# Redesigning a minibinder against a Cysteiniphilum GFA family protein

The target is a GFA family protein from Cysteiniphilum.

Target sequence: MPSSNMPQKVNCSCLCQRIRFSCDASKVAAFCHCSICQKSHGTPFAAQLSIKPQSLMIEYGEQYLKSYASSHDLLRIFCSHCGSRLYNISKDRQSYASVALSAIDNNNALFKIKAHVCTDTKAEYFQINDSIKQYPDFFGINRK

Starting binder: GSEEYEAYLATLAELKKYLDENEPVLKEVQKYMKPIFYGARNFEAAFQKAIALYLEILDEMGQ

Backbone model:
Amino acid sequence: MPSSNMPQKVNCSCLCQRIRFSCDASKVAAFCHCSICQKSHGTPFAAQLSIKPQSLMIEYGEQYLKSYASSHDLLRIFCSHCGSRLYNISKDRQSYASVALSAIDNNNALFKIKAHVCTDTKAEYFQINDSIKQYPDFFGINRK
Amino acid sequence: GSEEYEAYLATLAELKKYLDENEPVLKEVQKYMKPIFYGARNFEAAFQKAIALYLEILDEMGQ
């Protein structure tokens, strides 16, 4: 997916370091408060950067990649040894992909958080303390 | 679905015609995207792609 800013190459790994990969990532993200993201990532919200699906390169540890098909068109990828959430990719592997910010190694990735989305299912134990625009859902669609 | 993807691309093209005001453009994006997302409720990738594109548009508008 193109952006107005040049994409950036990011280097990524799982907690146990058995998997290493790289990709070209966007520089803008949202905090997604939907229940699927909460359960899938084990966090009060997920933060991800969209990536060019064809830029995804598994450098090492491909045998540890495991997928969960959470819907008709999306696979959620994690390390089978340590459980780290790594990336999501459309089943056609061409239409869409994203990388979890937590999978990016060097913390030198440049990005801005532009929105909180799906705040109608925000975890009650989490308090939003920034001034970033909040949307109860996205485009009037509830993903219950 | 390719039908959801085509509708999404058409919405993006219409949005680019309206990149002159933050709030009115955002409301138009929401209006056009709502029917797509209602029909694609079980299509997480299409939904995530729409979010990503919306974020790029917000960034281009200086939001």

All structures and binding outcomes here are computed predictions, not measurements.

## Leu55Phe/Asp59Leu/Glu60Arg

Basically, Leu55Phe/Asp59Leu/Glu60Arg pushes predicted binding downward. In the starting binder, Leu55 rests against the target's Val28, Ala29, Ala30 and Lys114, Asp59 forms salt bridges with its Lys112 and Lys114, and Glu60 is peripheral. The variant has no reliable placement. Losing the negative charge at 59 may hurt, but the three changes cannot be separated.

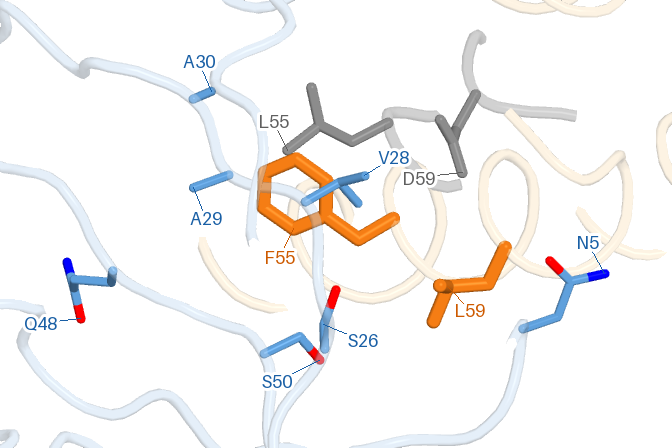
Leu55Phe/Asp59Leu near target Val28, Ala29 and Ala30, with old side chains gray, new ones orange and target residues blue. Here and below, any dashes link polar atoms that lie close in one sampled model; the text goes by what most predictions agree on, which may be fewer bonds.

## Tyr8Arg

Swapping in Tyr8Arg is expected to leave binding about as strong. Tyr8, in the binder's first helix, has no steady target contact to lose. The variant's position is uncertain, so the tie is tentative, and the starting binder remains the working design.

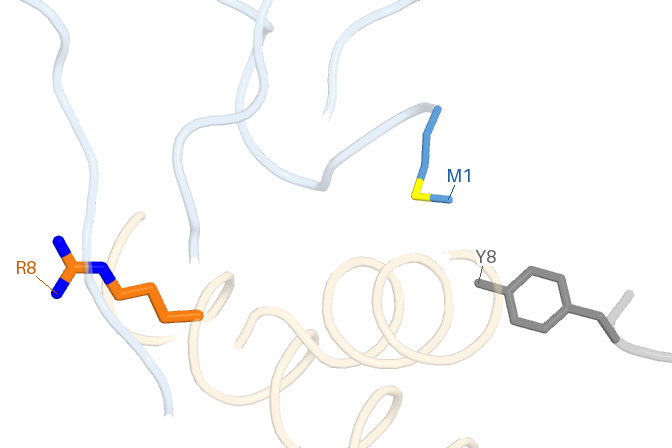
Tyr8Arg laid onto the earlier pose, with target Met1.

## Tyr38Lys/Lys49Tyr/Glu60Asp

With Tyr38Lys/Lys49Tyr/Glu60Asp applied, predicted binding is enhanced. In the third helix, Tyr49 keeps the old lysine's contact with target Tyr96 but gives up a hydrogen bond to the target's Ser95 backbone. Positions 38 and 60 contribute little contact either way. The binder also shifts, bringing its second helix against target Ile141. No single change can take the credit, and all three enter the working design.

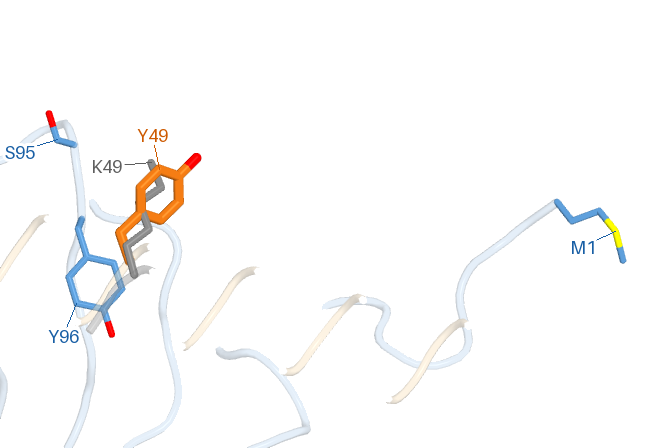
Lys49Tyr with target Met1, Ser95 and Tyr96.

## Glu44Asn

The Glu44Asn binder is predicted to fall far short of the working design. Glu44, at the start of the third helix, hydrogen-bonds to target Ser70, lies against Ser71 and Leu74, and forms a salt bridge with Arg76. Shorter, uncharged asparagine probably cannot sustain that network, and no dependable pose emerges.

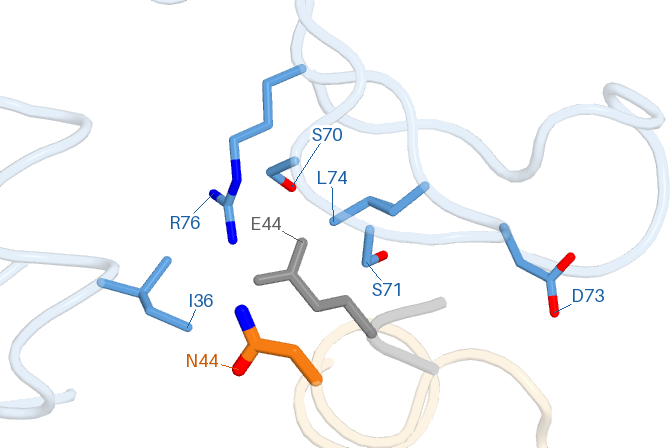
Glu44Asn with target Ser70, Ser71, Leu74 and Arg76.

## Ala52Phe

The predicted affinity of the Ala52Phe variant comes out far ahead. Alanine, midway along the third helix, only grazes target Ser50 and Tyr96. Phenylalanine reaches both, along with the target's Ala29, Ala30, Gln48 and Leu49, apparently filling vacant space over these strands. Phe52 joins the working design.

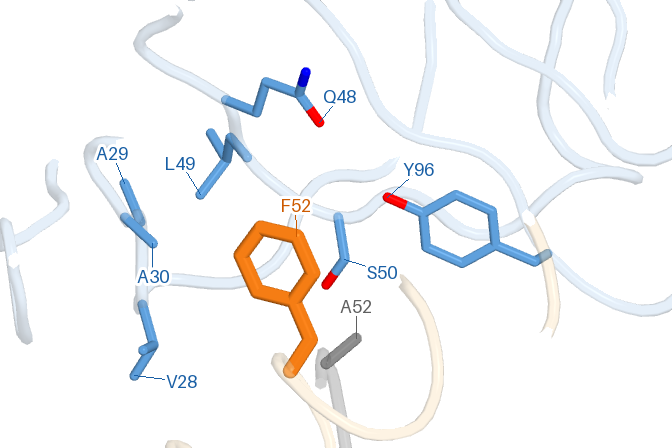
Ala52Phe with target Ala29, Ala30, Gln48, Leu49, Ser50 and Tyr96.

## Phe37Gln/Arg41His/Phe52Leu

Basically, Phe37Gln/Arg41His/Phe52Leu lowers predicted binding. Leu52 retains only target Ser50 from the ring's broad footprint. In the second helix, Gln37 trades contact with target Phe138 for contact and a backbone hydrogen bond with Phe139, while position 41 stays marginal. The smaller side chain at 52 is a plausible cause, though it is not isolated.

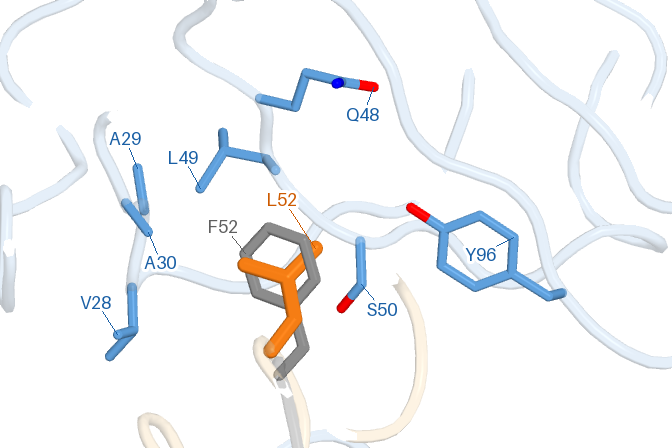
Phe52Leu with target Ala29, Ala30, Gln48, Ser50 and Tyr96.

## Asp59Val

Swapping in Asp59Val should leave a far weaker binder, by prediction. Valine still touches target Val28 and Lys114, but the salt bridges to Lys112 and Lys114 disappear. This suggests that charge is what matters at this end of the third helix.

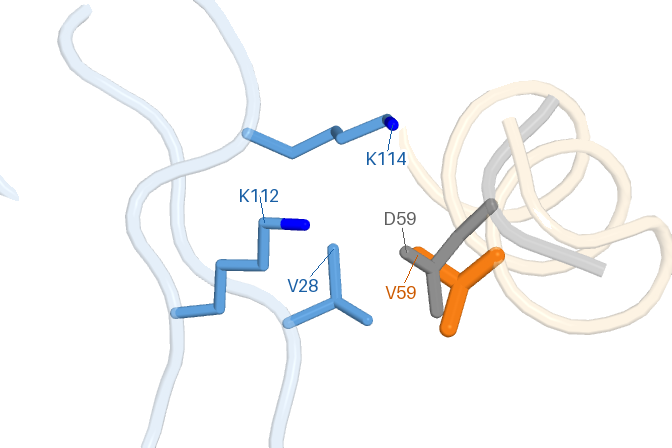
Asp59Val with target Val28, Lys112 and Lys114.

## Ala45Ile

With Ala45Ile applied, modelled binding is sharply reduced. Ala45 nestles among target Asp73, Leu74, Ser90 and Tyr96, its backbone hydrogen-bonded to Asp73. Branched isoleucine is probably too bulky for this niche, and the binder cannot be placed reliably.

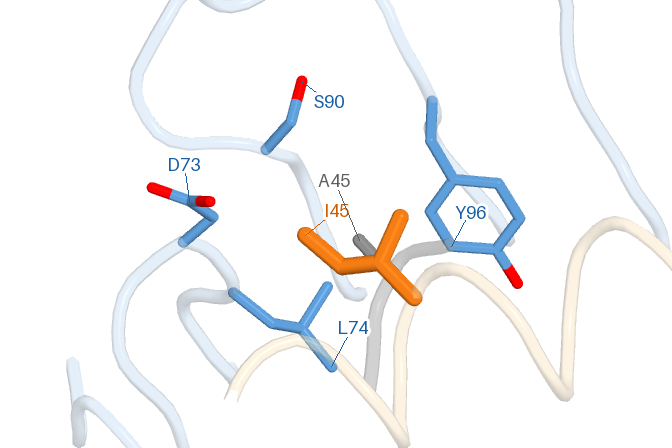
Ala45Ile with target Asp73, Leu74, Ser90 and Tyr96.

## Lys34Pro

The binder with Lys34Pro badly underperforms the working design in the prediction. Lys34 only brushes target Ile141, so lost contact hardly explains why the pose becomes uncertain. More likely, proline distorts the second helix because it cannot donate a backbone hydrogen bond.

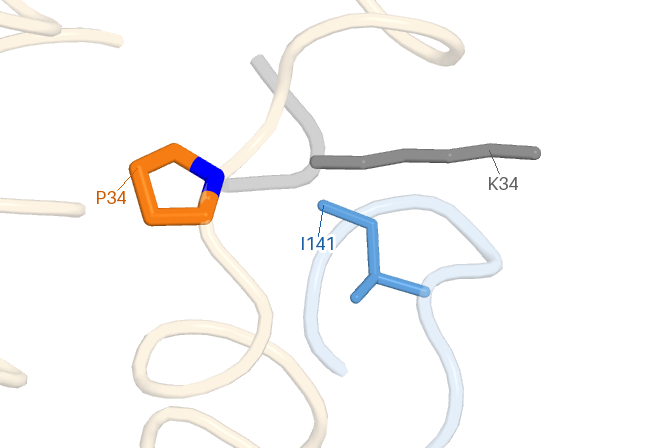
Lys34Pro laid onto the earlier pose, with target Ile141.

## Leu55Thr

The computed affinity of the Leu55Thr variant comes out far behind. Leu55 now lies against target Lys114 and Ala115, while the threonine variant finds no convincing pose. Shorter, more polar and less suited to a helix, threonine probably cannot reproduce leucine's fit.

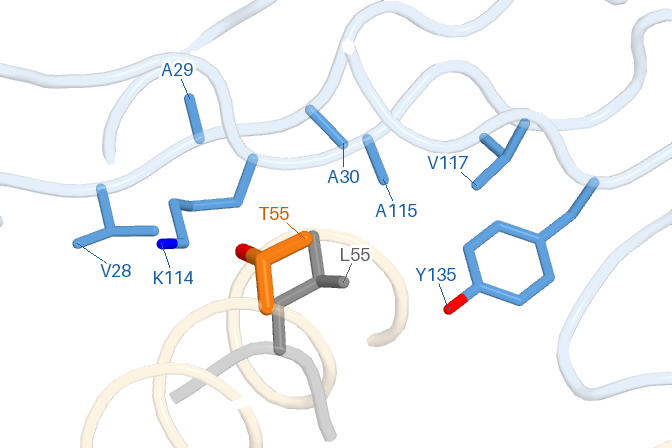
Leu55Thr with target Lys114, Ala115, Val117 and Tyr135.

## Glu44Met/Gln48Ala/Leu55Phe

Basically, Glu44Met/Gln48Ala/Leu55Phe drives predicted binding steeply downward. It removes Glu44's charge, trims away the binder's Gln48 side chain that touches target Tyr96, and puts a ring where leucine met target Lys114 and Ala115. Any of these could explain the unsettled pose.

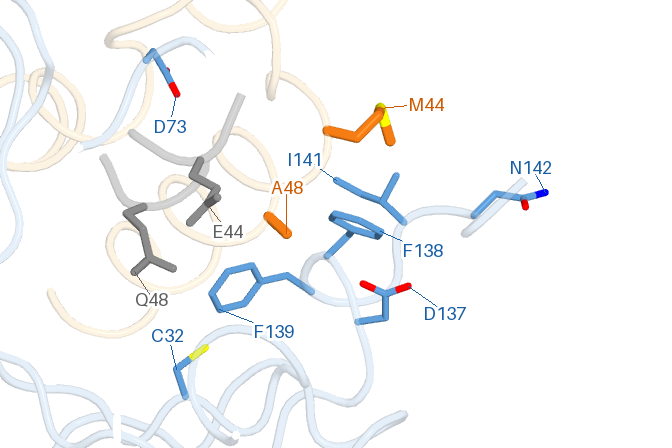
Glu44Met/Gln48Ala laid onto the earlier pose, with target Asp73, Phe138, Phe139 and Ile141.

## Glu44Met

Swapping in Glu44Met alone is expected to weaken binding greatly, again without a trustworthy pose. Methionine has the length that asparagine lacks, but cannot replace the hydrogen bonds to target Ser70 and Ser71 or the salt bridge to Arg76. Together, the two substitutions point to a need for the carboxylate.

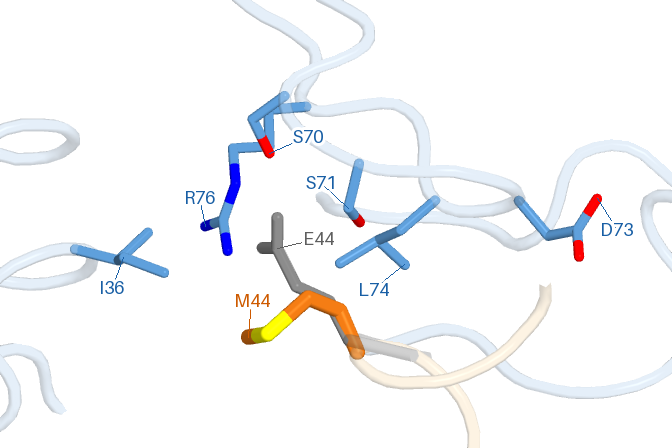
Glu44Met with target Ser70, Ser71, Asp73 and Arg76.

## Ala45Asn

With Ala45Asn applied, predicted binding is heavily reduced and the placement is unreliable. Polar asparagine does no good where nonpolar isoleucine also failed. Size therefore looks like the constraint beside target Asp73, Leu74, Ser90 and Tyr96.

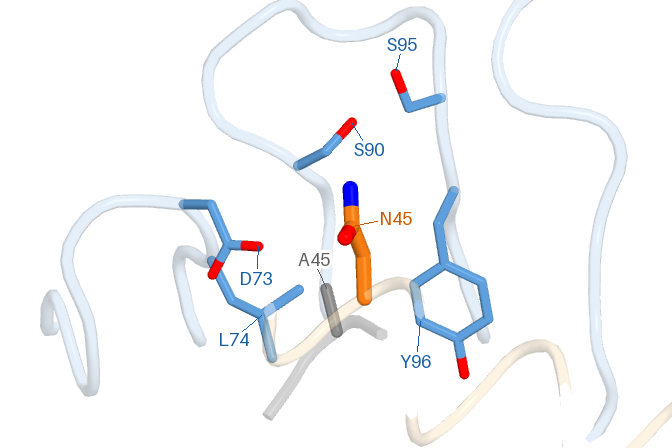
Ala45Asn with target Asp73, Leu74, Ser90 and Tyr96.

## Lys34Arg

The binder with Lys34Arg roughly matches the working design in predicted binding. Arginine leans on target Phe139 where lysine skimmed Ile141, but binder Ala45 and Glu56 each lose a contact. The tie fits the idea that proline's problem was the helix. Lys34 stays.

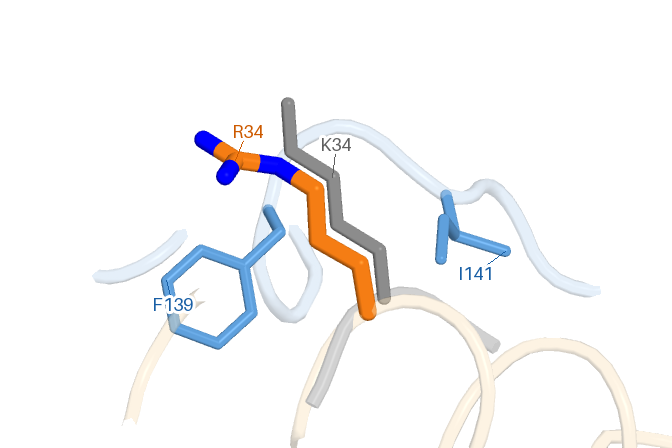
Lys34Arg with target Phe139 and Ile141.

## Phe43Asn/Glu56Pro/Asp59Gly

The modelled affinity of the Phe43Asn/Glu56Pro/Asp59Gly variant comes out far behind, with no credible pose. The changes remove a loop ring that touches target His72 and Asp73, Glu56's hydrogen bond to target Ser26, and Asp59's salt bridges. Proline and glycine may also destabilize the third helix, but the blame cannot be apportioned.

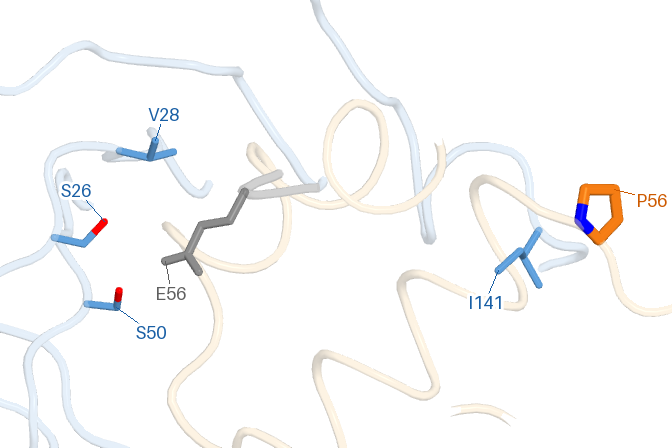
Glu56Pro laid onto the earlier pose, with target Ser26, Val28 and Ser50.

## Tyr49Phe/Leu55Met/Leu58Val

Basically, Tyr49Phe/Leu55Met/Leu58Val sends predicted binding far downward. Before the changes, Tyr49 meets target Tyr96, Leu55 meets Lys114 and Ala115, and Leu58 just reaches Lys114 and Tyr135. These substitutions look mild, yet the pose becomes unreliable, and the contacts do not say why. Every variant so far that replaces Leu55 has lost ground.

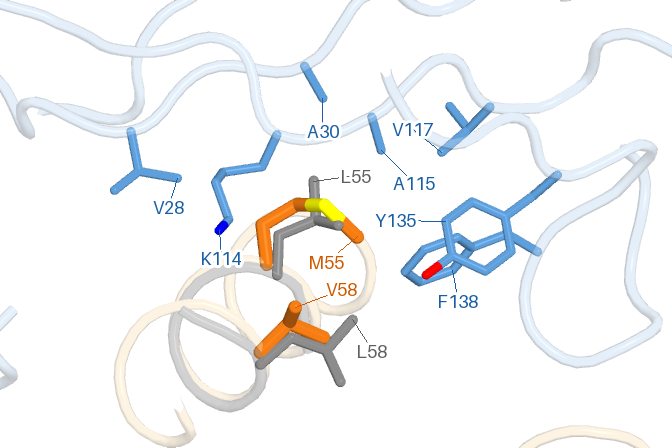
Leu55Met/Leu58Val with target Lys114, Ala115 and Tyr135.

## Phe43Asn

Swapping in Phe43Asn alone is predicted to give a stronger binder. In the loop before the third helix, phenylalanine lay against target His72 and Asp73, whereas asparagine hydrogen-bonds to His72. A polar partner seems to suit this polar loop, so the earlier triple variant probably suffered from its changes at 56 or 59. Asn43 enters the working design.

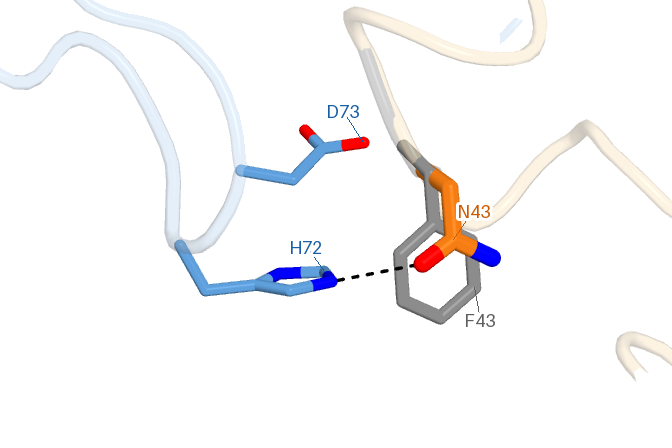
Phe43Asn with target His72 and Asp73.

## Lys38Ser

With Lys38Ser applied, predicted binding is about maintained. Both side chains sit at the fringe of target Ile141, so there seems little to gain or lose. The working design keeps Lys38.

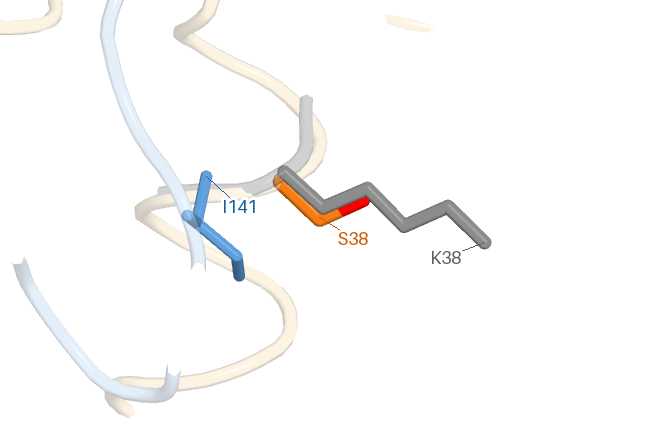
Lys38Ser with target Ile141.

## Asp60Lys

The binder with Asp60Lys is computed to be about level with the working design. Aspartate touches target Pro2, while lysine only grazes Asn5. Charge appears to matter little here, unlike at neighbouring position 59. Asp60 stays.

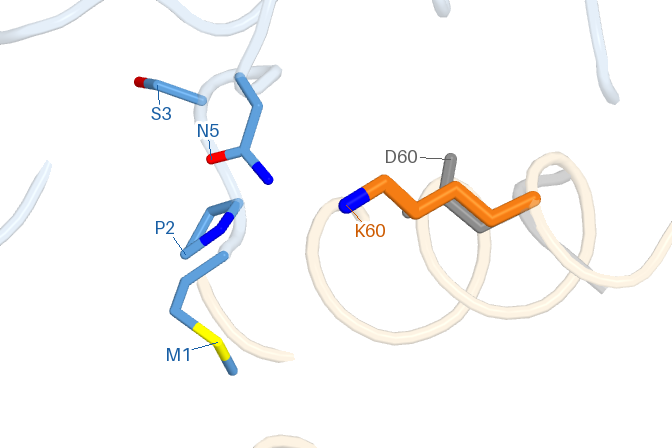
Asp60Lys with target Met1, Pro2, Ser3 and Asn5.

## What this target wants

The best design overall carries Tyr38Lys/Phe43Asn/Lys49Tyr/Ala52Phe/Glu60Asp. It is predicted to bind far better than the starting binder, with a confidently modelled interface.

Final binder: GSEEYEAYLATLAELKKYLDENEPVLKEVQKYMKPIFKGARNNEAAFQYAIFLYLEILDDMGQ

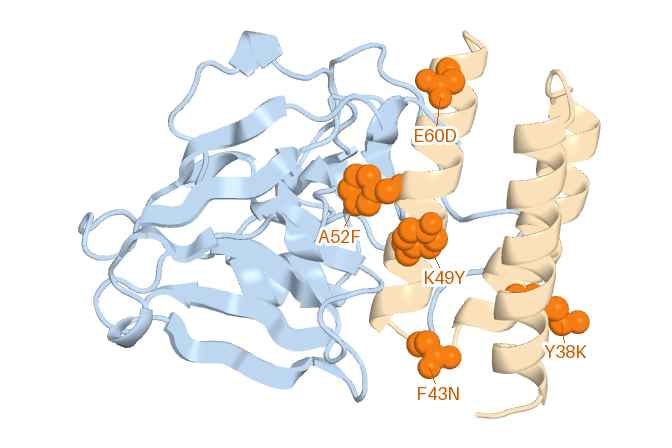
The final complex, with the target pale blue, the binder pale orange and side chains that differ from the start as orange spheres.

The predictions favor an interface carried by the binder's third helix, with an acidic anchor near each end: Glu44 for target Ser70, Ser71 and Arg76, and Asp59 for target Lys112 and Lys114. Between them, they favor tiny alanine at 45, a large aromatic ring at 52 over target Ala29, Ala30 and Ser50, and leucine at 55 beside target Lys114 and Ala115.

Just before that helix, asparagine at 43 is favored for hydrogen bonding to target His72. Binder Tyr49 against target Tyr96, and binder Phe37 against target Phe138, Phe139 and Ile141, also contribute contacts, though neither was tested alone. Positions 38 and 60 look tolerant, and 34 accepts lysine or arginine.

The predictions argue against neutralizing either anchor, enlarging Ala45, shrinking Phe52, replacing Leu55 or putting proline inside a helix.